Substitutions in an antibody Fv directed at a putative CoA-binding protein

The target is a putative CoA-binding protein from Actinomycetota.

Target sequence: MDIAQIVRDTKTIAVVGASANPARPSNEVYRYLRATGDYTLYPVNPTITELDGDQAYASLADLPVVPDLVDVFRRTEELPGVLAEVLALPTRPKTLWLQEGLIDEAVAAEARAAGMSVVMDRCLKVEHARLR

Starting Fv, with heavy (HC) and light (LC) chains each numbered sequentially: VH: QVQLQQSDAELVKPGASVKISCKASGYTFTNYVIHWVKQKPEQGLEWIGYIRPRRGDTKYNEKFKGKATLTADKSSSTAYMQLNSLTSEDSAVYFCKMTGKRYWGQGTTLTVSS VL: DIVMTQSQKFMSTSLGNRVSVTCKASQNIYAEVAWFQQKPGQSPKTLIYSASRRNSGVPDRFTGSGSGTDFTLTINNVQSEDLAEYFCQQSQDITKTFGGGTKLEIK

The predicted pose of the binder on its target:
């Protein structure tokens, strides 16, 4: 697993827990990733139909593609449920990315056993900015 | 190019039903939500509801529950709105619009005349 | 429902002037507002989305600003083709709502 390779190779990102609230880290990261122009972004949040001009999706199952990377902004206790959604997709995403403060070794082990790269406790915005 | 082509204007009698169509082209129909909007000259714009074509699920403005029924046909890339029990209050221009790419249909004028 | 209020129903201006159309939301909607232009006999056209992002093909004399509850559409260097009605719409809630509209007249 190489974070630099993941950041460069990813083309599609689902942002789980996307929010319009600028006080939320998910909003900051979402707007950063959009501004790069590097990625196609899919906001996932069942309480909205759009975010920042992009169509939002209620669940991962609703996405028009299987994303390359699933970027997770959820509470730690919700991570097993997010993984269950990921594993129910027709094929596996390449990367499960758990944002800052999210560490779950059992979820990570299960995702890796399914053939995914897993990043925990890192900000995708920060890692992208380091590689400029 | 993205296009939402709506059916022609309708002149109908009170009590009847009408079904307005919105045919999508130039994009993958099942990837985007279709919203429906009513416009009366004196009342401005009102959101009726949406349909998500992939799953067929809908959400309605409470004011239009029982009045409007939204459906979609994936095979023809067409969204439909049926309006029931028509009255003069239903006379308006009706638009479909898609989320994401921000296109509007051209509008369908409905006239309910006794 | 989130109420969107456009307090001015009519505005009158001259060619080349600057005009501002305002819209107030009944609760915080962050930046989740769009602005539409509707010319007589036509369907609405999206000008601005996400409060300040200009839609493709829209002249840069149209700008959007604001966040939270107070939003403004500014038209610089008004042209004769800007004769239209202007609406705001919130997209924060699943139930979408529109402002009442502002008709721009050009003397």
């Amino acid at each position: 697993m190489d974070i630099a390779q993941i950041v460069r190779d990813t083309k599609t990102i689902a942002v789980v827990g996307a929010s319009a609230n600028p006080a939320r880290p998910s909003n900051e990261v979402y707007r950063y990733l959009r501004a790069t122009g590097d990625y196609t972004l899919y906001p996932v949040n069942p309480t909205i139909t759009e975010l920042d001009g992009d169509q939002a999706y209620a669940s991962l199952a609703d996405l028009p593609v299987v994303p390359d990377l699933v970027d997770v902004f959820r509470r730690t206790e919700e991570l097993p449920g997010v993984l269950a959604e990921v594993l129910a997709l027709p094929t596996r995403p390449k990367t499960l990315w758990l944002q800052e403060g999210l560490i779950d070794e059992a979820v990570a082990a299960e995702a890796r056993a399914a053939g995914m790269s897993v990043v925990m406790d890192r900000c995708l915005k920060v890692e992208h900015a380091r590689l400029r | 190019q993205v296009q939402l082509q709506q059916s022609d204007a309708e002149l109908v009698k009170p009590g009847a039903s009408v079904k307005i169509s919105c045919k999508a082209s130039g994009y993958t129909f099942t990837n985007y939500v279709i919203h429906w909007v009513k416009q009366k000259p004196e009342q401005g714009l009102e959101w009726i509801g949406y349909i998500r074509p992939r799953r067929g699920d809908t959400k309605y403005n409470e004011k239009f529950k029982g009045k409007a029924t939204l459906t979609a046909d994936k095979s023809s890339s067409t969204a439909y709105m049926q309006l029931n029990s028509l009255t003069s209050e239903d006379s308006a221009v009706y638009f479909c619009k898609m989320t994401g790419k921000r296109y509007w249909g051209q509008g369908t004028t409905l006239t309910v005349s006794s | 429902d989130i109420v969107m209020t456009q307090s001015q129903k009519f505005m009158s201006t001259s060619l080349g002037n600057r005009v501002s159309v305002t819209c107030k939301a009944s609760q915080n909607i962050y930046a989740e507002v769009a602005w539409f232009q509707q010319k007589p006999g036509q369907s609405p056209k999206t000008l601005i989305y996400s409060a300040s992002r200009r839609n493709s093909g829209v002249p840069d004399r149209f700008t959007g600003s604001g966040s939270g509850t107070d939003f403004t559409l500014t038209i610089n260097n008004v042209q004769s083709e800007d004769l239209a009605e202007y609406f705001c719409q919130q997209s924060q809630d699943i139930t979408k709502t529109f402002g009442g509209g502002t008709k721009l007249e050009i003397k």

All structures and effects on binding described here are computed rather than measured.

The first step is HC R54K, in CDR-H2. As far as predicted binding goes, the substitution is about neutral. HC Arg54 only grazes target Asp62, Leu63 and Pro64, whereas the lysine hydrogen-bonds to the backbone of target Ala61 and Leu63. Elsewhere, HC Tyr32 comes to rest against target Gln55. The new bonds may do no more than repay the cost of ordering a flexible side chain and stripping away its water. The starting design remains the parent, the best design so far, on which the next substitution is made.

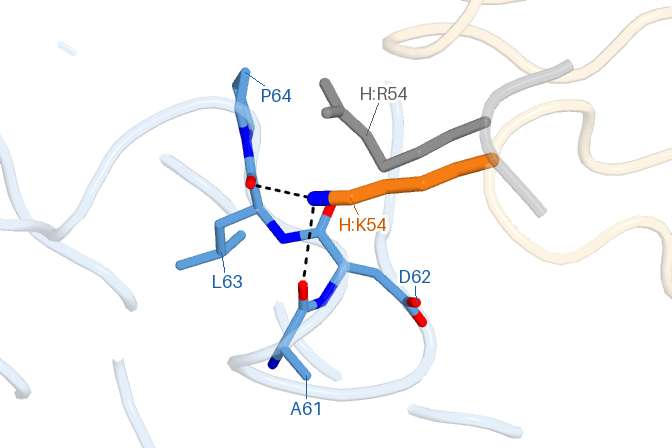
HC R54K beside target Ala61, Asp62, Leu63 and Pro64, with the old side chain gray, the new one orange and the target's residues blue. Throughout, dashed lines are the polar contacts of just the one model drawn; a bond that most other predictions lack is treated as absent in the text.

Next comes HC N31Q, in CDR-H1, and predicted affinity goes down. HC Asn31 lies against target Pro64 and hydrogen-bonds through its backbone to target Gln55. Glutamine, longer by a methylene group, keeps these interactions and adds a backbone hydrogen bond to target Tyr57. The contacts therefore do not explain the loss. Asparagine is retained.

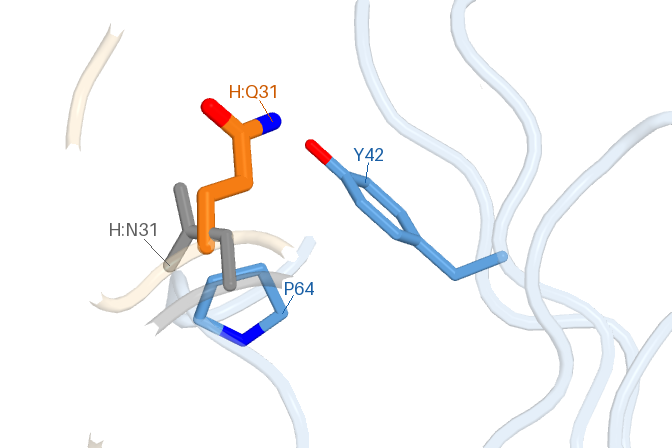
HC N31Q with target Tyr42 and Pro64.

The variant carrying LC E32S, in CDR-L1, is predicted to bind far less strongly than the parent. LC Glu32 rests on target Ala20 and hydrogen-bonds to the backbone of target Asp52. Serine is probably too short to do the same, but the variant cannot be placed on the target with confidence, so its contacts are unknown. The parent is unchanged.

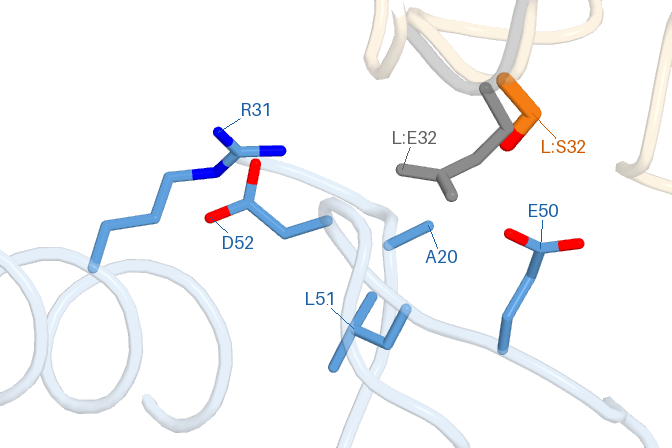
LC E32S, laid onto the parent's pose, with target Ala20, Arg31, Glu50, Leu51 and Asp52.

On the next prediction, LC I94L in CDR-L3 would make binding stronger. LC Ile94 touches target Thr47, while leucine extends that contact along the same loop to Ile48 and Thr49. The side chains are isomers, and moving the branch away from the backbone plausibly lets the same nonpolar bulk fit the loop more closely. HC Tyr32 also settles against target Gln55, although it did so with HC R54K to no net benefit. LC I94L is carried forward in the new parent.

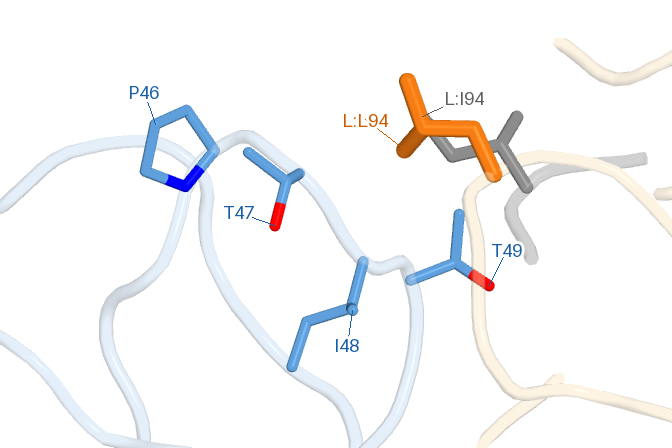
LC I94L with target Pro46, Thr47, Ile48 and Thr49.

In the same CDR, LC S91T is detrimental as far as modelled binding goes. Serine and threonine both sit against target Glu50, so the contacts give no clear cause. One possibility is that threonine's added methyl group, branching close to the main chain, is awkward to accommodate here. The parent keeps serine.

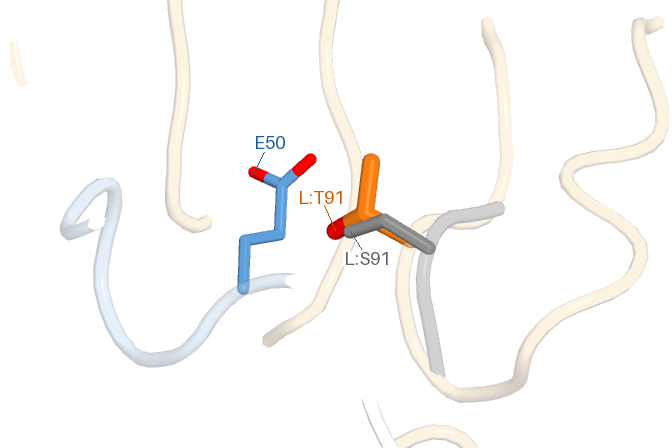
LC S91T with target Glu50.

With LC S91P at the same position, computed affinity falls sharply. Proline still meets target Glu50, but LC Ser50 loses its packing against target Asp52, and LC Leu94 comes away from target Thr47 and Ile48. Proline restricts the backbone and lacks an amide hydrogen, so these wider losses suggest a distorted loop or a shift in how the light chain sits. Serine, smaller and less constrained than either replacement, stays.

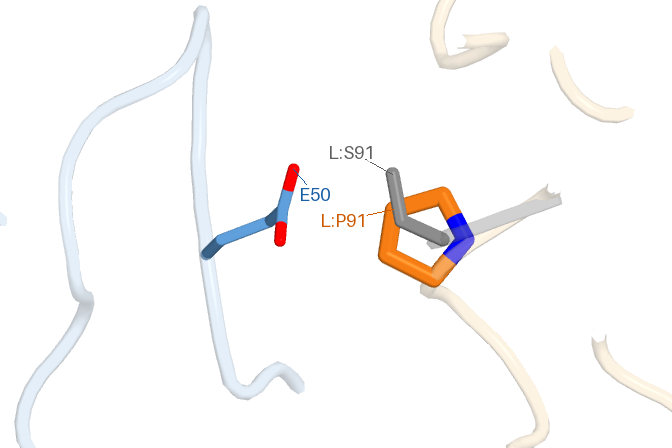
LC S91P with target Glu50.

The next step assesses HC G100L, in CDR-H3, and the variant is expected to bind much less strongly than the parent. HC Gly100 makes only glancing contact with target Gly53 and Gln55, and no reliable binding pose emerges for the leucine variant. There may be no room for a large side chain, or the loop may need a backbone conformation that glycine adopts most easily. A residue can thus matter while making little contact of its own, and the glycine is kept.

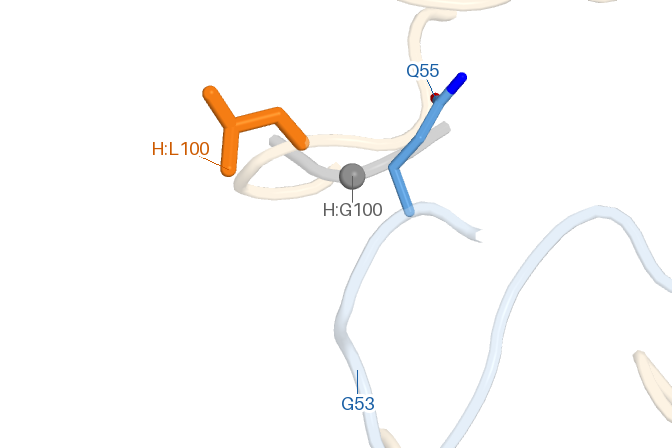
HC G100L with target Gly53 and Gln55.

As modelled, LC R53I in CDR-L2 would make binding weaker. LC Arg53 forms a salt bridge with target Asp52 and a hydrogen bond to its backbone, while lying against the like-charged target Arg34. Isoleucine gives up the bonds and merely brushes that arginine, and the negative charge of LC Glu32 now sits close to target Asp52. Pairing with the aspartate appears to be worth more than relief from the neighboring positive charge. The substitution is dropped.

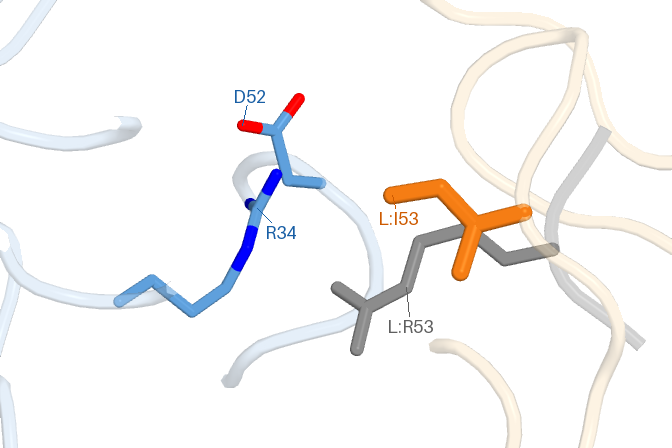
LC R53I with target Arg34 and Asp52.

For predicted binding to the target, HC V33D in CDR-H1 is beneficial. In the parent, HC Val33 hydrogen-bonds to target Gln55 through its backbone. Aspartate preserves that bond and adds another from its side chain, a likely source of the gain, since a carboxylate is a good acceptor for a glutamine amide. There are apparent costs elsewhere: HC Asp57 lies near the like charge of target Asp62, and LC Arg53 near that of target Arg31. LC Arg53 also loses its packing against target Arg34 and its bond to the backbone of target Asp52. HC V33D joins LC I94L in the parent.

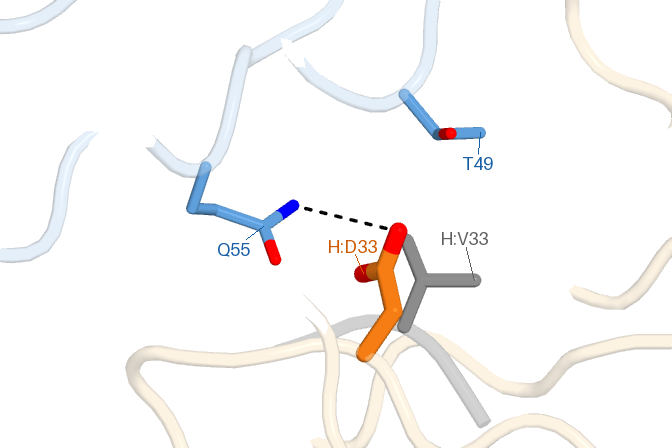
HC V33D with target Thr49 and Gln55.

The framework substitution LC Y49D sends predicted affinity steeply down. The ring of LC Tyr49 lies over target Asp52 and Gly53, whereas aspartate scarcely reaches the glycine. LC Arg53 regains its bond to the backbone of target Asp52 and is no longer close to target Arg31, but this does not compensate. Loss of the broad aromatic surface is a likely cause, perhaps compounded by adding a negative charge beside an acidic loop. Tyrosine remains.

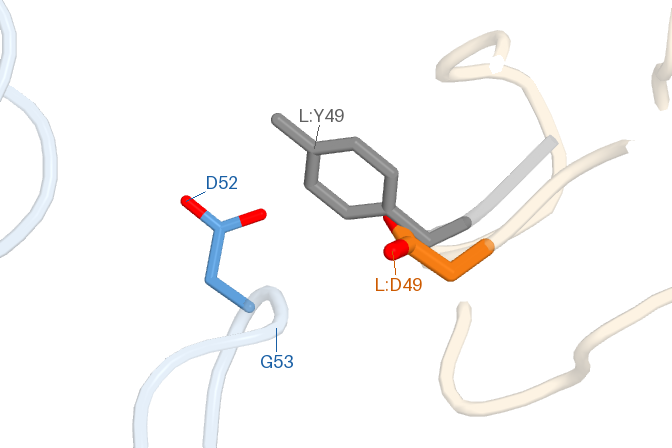
LC Y49D with target Asp52 and Gly53.

The LC K96Y variant, altered in CDR-L3, is computed to bind about as strongly as the parent. LC Lys96 hydrogen-bonds to target Thr49. Tyrosine bonds instead to target Glu50, which also gains a hydrogen bond from LC Ser91. This looks like an even exchange of polar contacts, despite the different shape and charge of the side chains. The parent retains lysine.

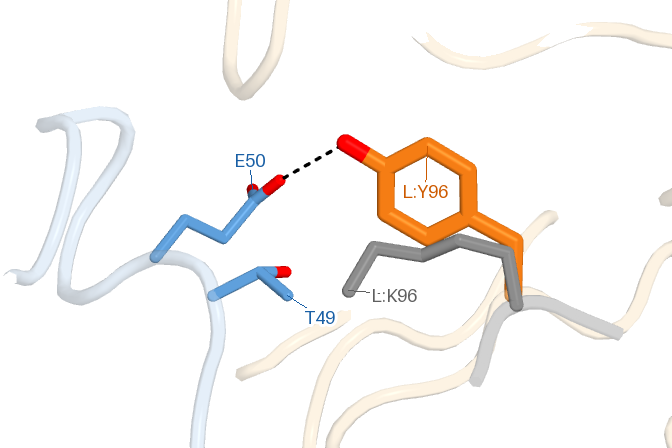
LC K96Y with target Thr49 and Glu50.

According to the prediction, LC Y30L in CDR-L1 would make binding far weaker. Leucine touches target Ala20, Asn21 and Pro22, just as tyrosine does. Elsewhere, LC Lys96 gains a salt bridge with target Glu50, and LC Ser50 loses its packing against target Asp52. These changes do not readily account for so large an effect. A flat aromatic ring often stacks well on proline, and a branched aliphatic group may reach the same residues while fitting them less closely. The substitution is not adopted.

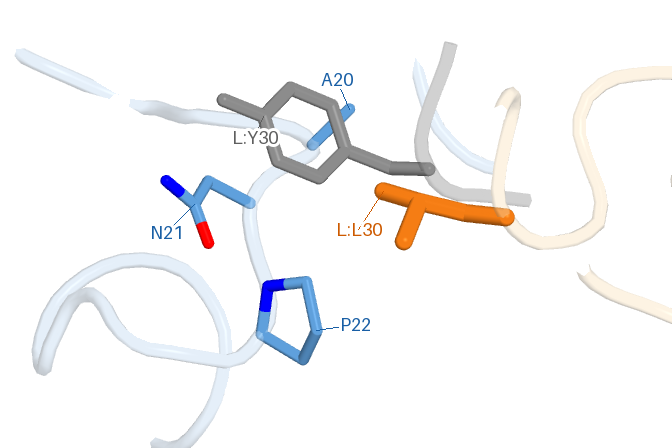
LC Y30L with target Ala20, Asn21 and Pro22.

Where computed binding is concerned, HC Y32N in CDR-H1 is detrimental. HC Tyr32 lies against target Gln55, which the smaller asparagine hardly touches. That glutamine picks up packing from HC Asp33 and a hydrogen bond from HC Thr99, and LC Ser91 bonds to target Glu50. The added contacts apparently cannot replace the ring, which may support its own loop as well as cover the glutamine. The parent stands.

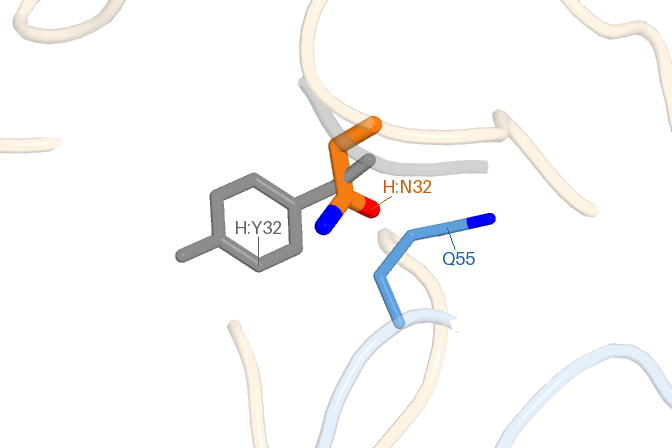
HC Y32N with target Gln55.

With LC D93G, in CDR-L3, predicted affinity goes up. LC Asp93 only skims target Thr47 and Thr49, whereas glycine forms a hydrogen bond, backbone to backbone, with Thr49. Removing the side chain plausibly lets the main chain turn or approach closely enough to pair with the target loop. The like-charge encounters of HC Asp57 with target Asp62 and of LC Arg53 with target Arg31 also disappear, which may contribute. The substitution is kept.

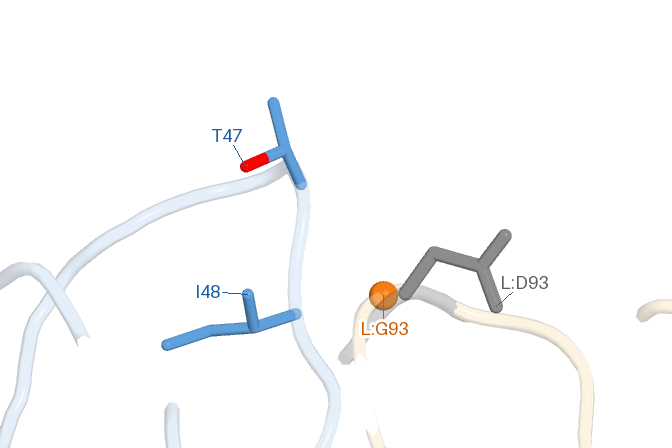
LC D93G with target Thr47 and Ile48.

The best design overall combines HC V33D, LC D93G and LC I94L. It is predicted to bind far more strongly than the starting Fv, and its interface is modelled with confidence.

Final sequence: VH: QVQLQQSDAELVKPGASVKISCKASGYTFTNYDIHWVKQKPEQGLEWIGYIRPRRGDTKYNEKFKGKATLTADKSSSTAYMQLNSLTSEDSAVYFCKMTGKRYWGQGTTLTVSS VL: DIVMTQSQKFMSTSLGNRVSVTCKASQNIYAEVAWFQQKPGQSPKTLIYSASRRNSGVPDRFTGSGSGTDFTLTINNVQSEDLAEYFCQQSQGLTKTFGGGTKLEIK

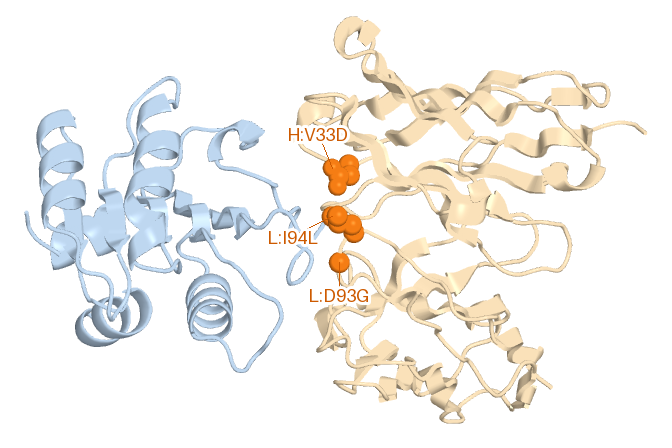
The whole final complex, with the target pale blue, the binder pale orange and the side chains that differ from the start shown as orange spheres.

The predictions favor a binder that closely follows the target loop from Thr47 to Gln55. At one end, they favor glycine at LC 93 for backbone pairing with target Thr49, and leucine at LC 94 against target Thr47 and Ile48. At the other, target Gln55 is best served by a hydrogen-bond acceptor at HC 33 and an aromatic ring at HC 32, with HC Thr99 alongside. Between them, target Asp52 suits a tyrosine at LC 49 and a positive charge at LC 53, and also bonds to LC Ser50. LC 96 accepts either lysine or tyrosine as a hydrogen-bonding partner for the loop. On the flanks, the preferred residues are LC Tyr30 and LC Glu32 by target Ala20 to Pro22, and HC Asn31 by target Pro64. HC Arg54 and HC Arg55 meet target Asp62, and lysine is tolerated at HC 54.

The predictions argue against replacing the interface tyrosines at LC 30, LC 49 and HC 32 with smaller, nonaromatic residues, shortening LC Glu32, lengthening HC Asn31 or removing the charge of LC Arg53. They also disfavor bulk at HC Gly100, and branching or rigidity at LC Ser91. Added hydrogen bonds alone are an unreliable guide, since they appear in variants predicted to bind better, worse and about the same. The favored substitutions are modest ones that refine the fit to the central loop while leaving the aromatic contacts in place.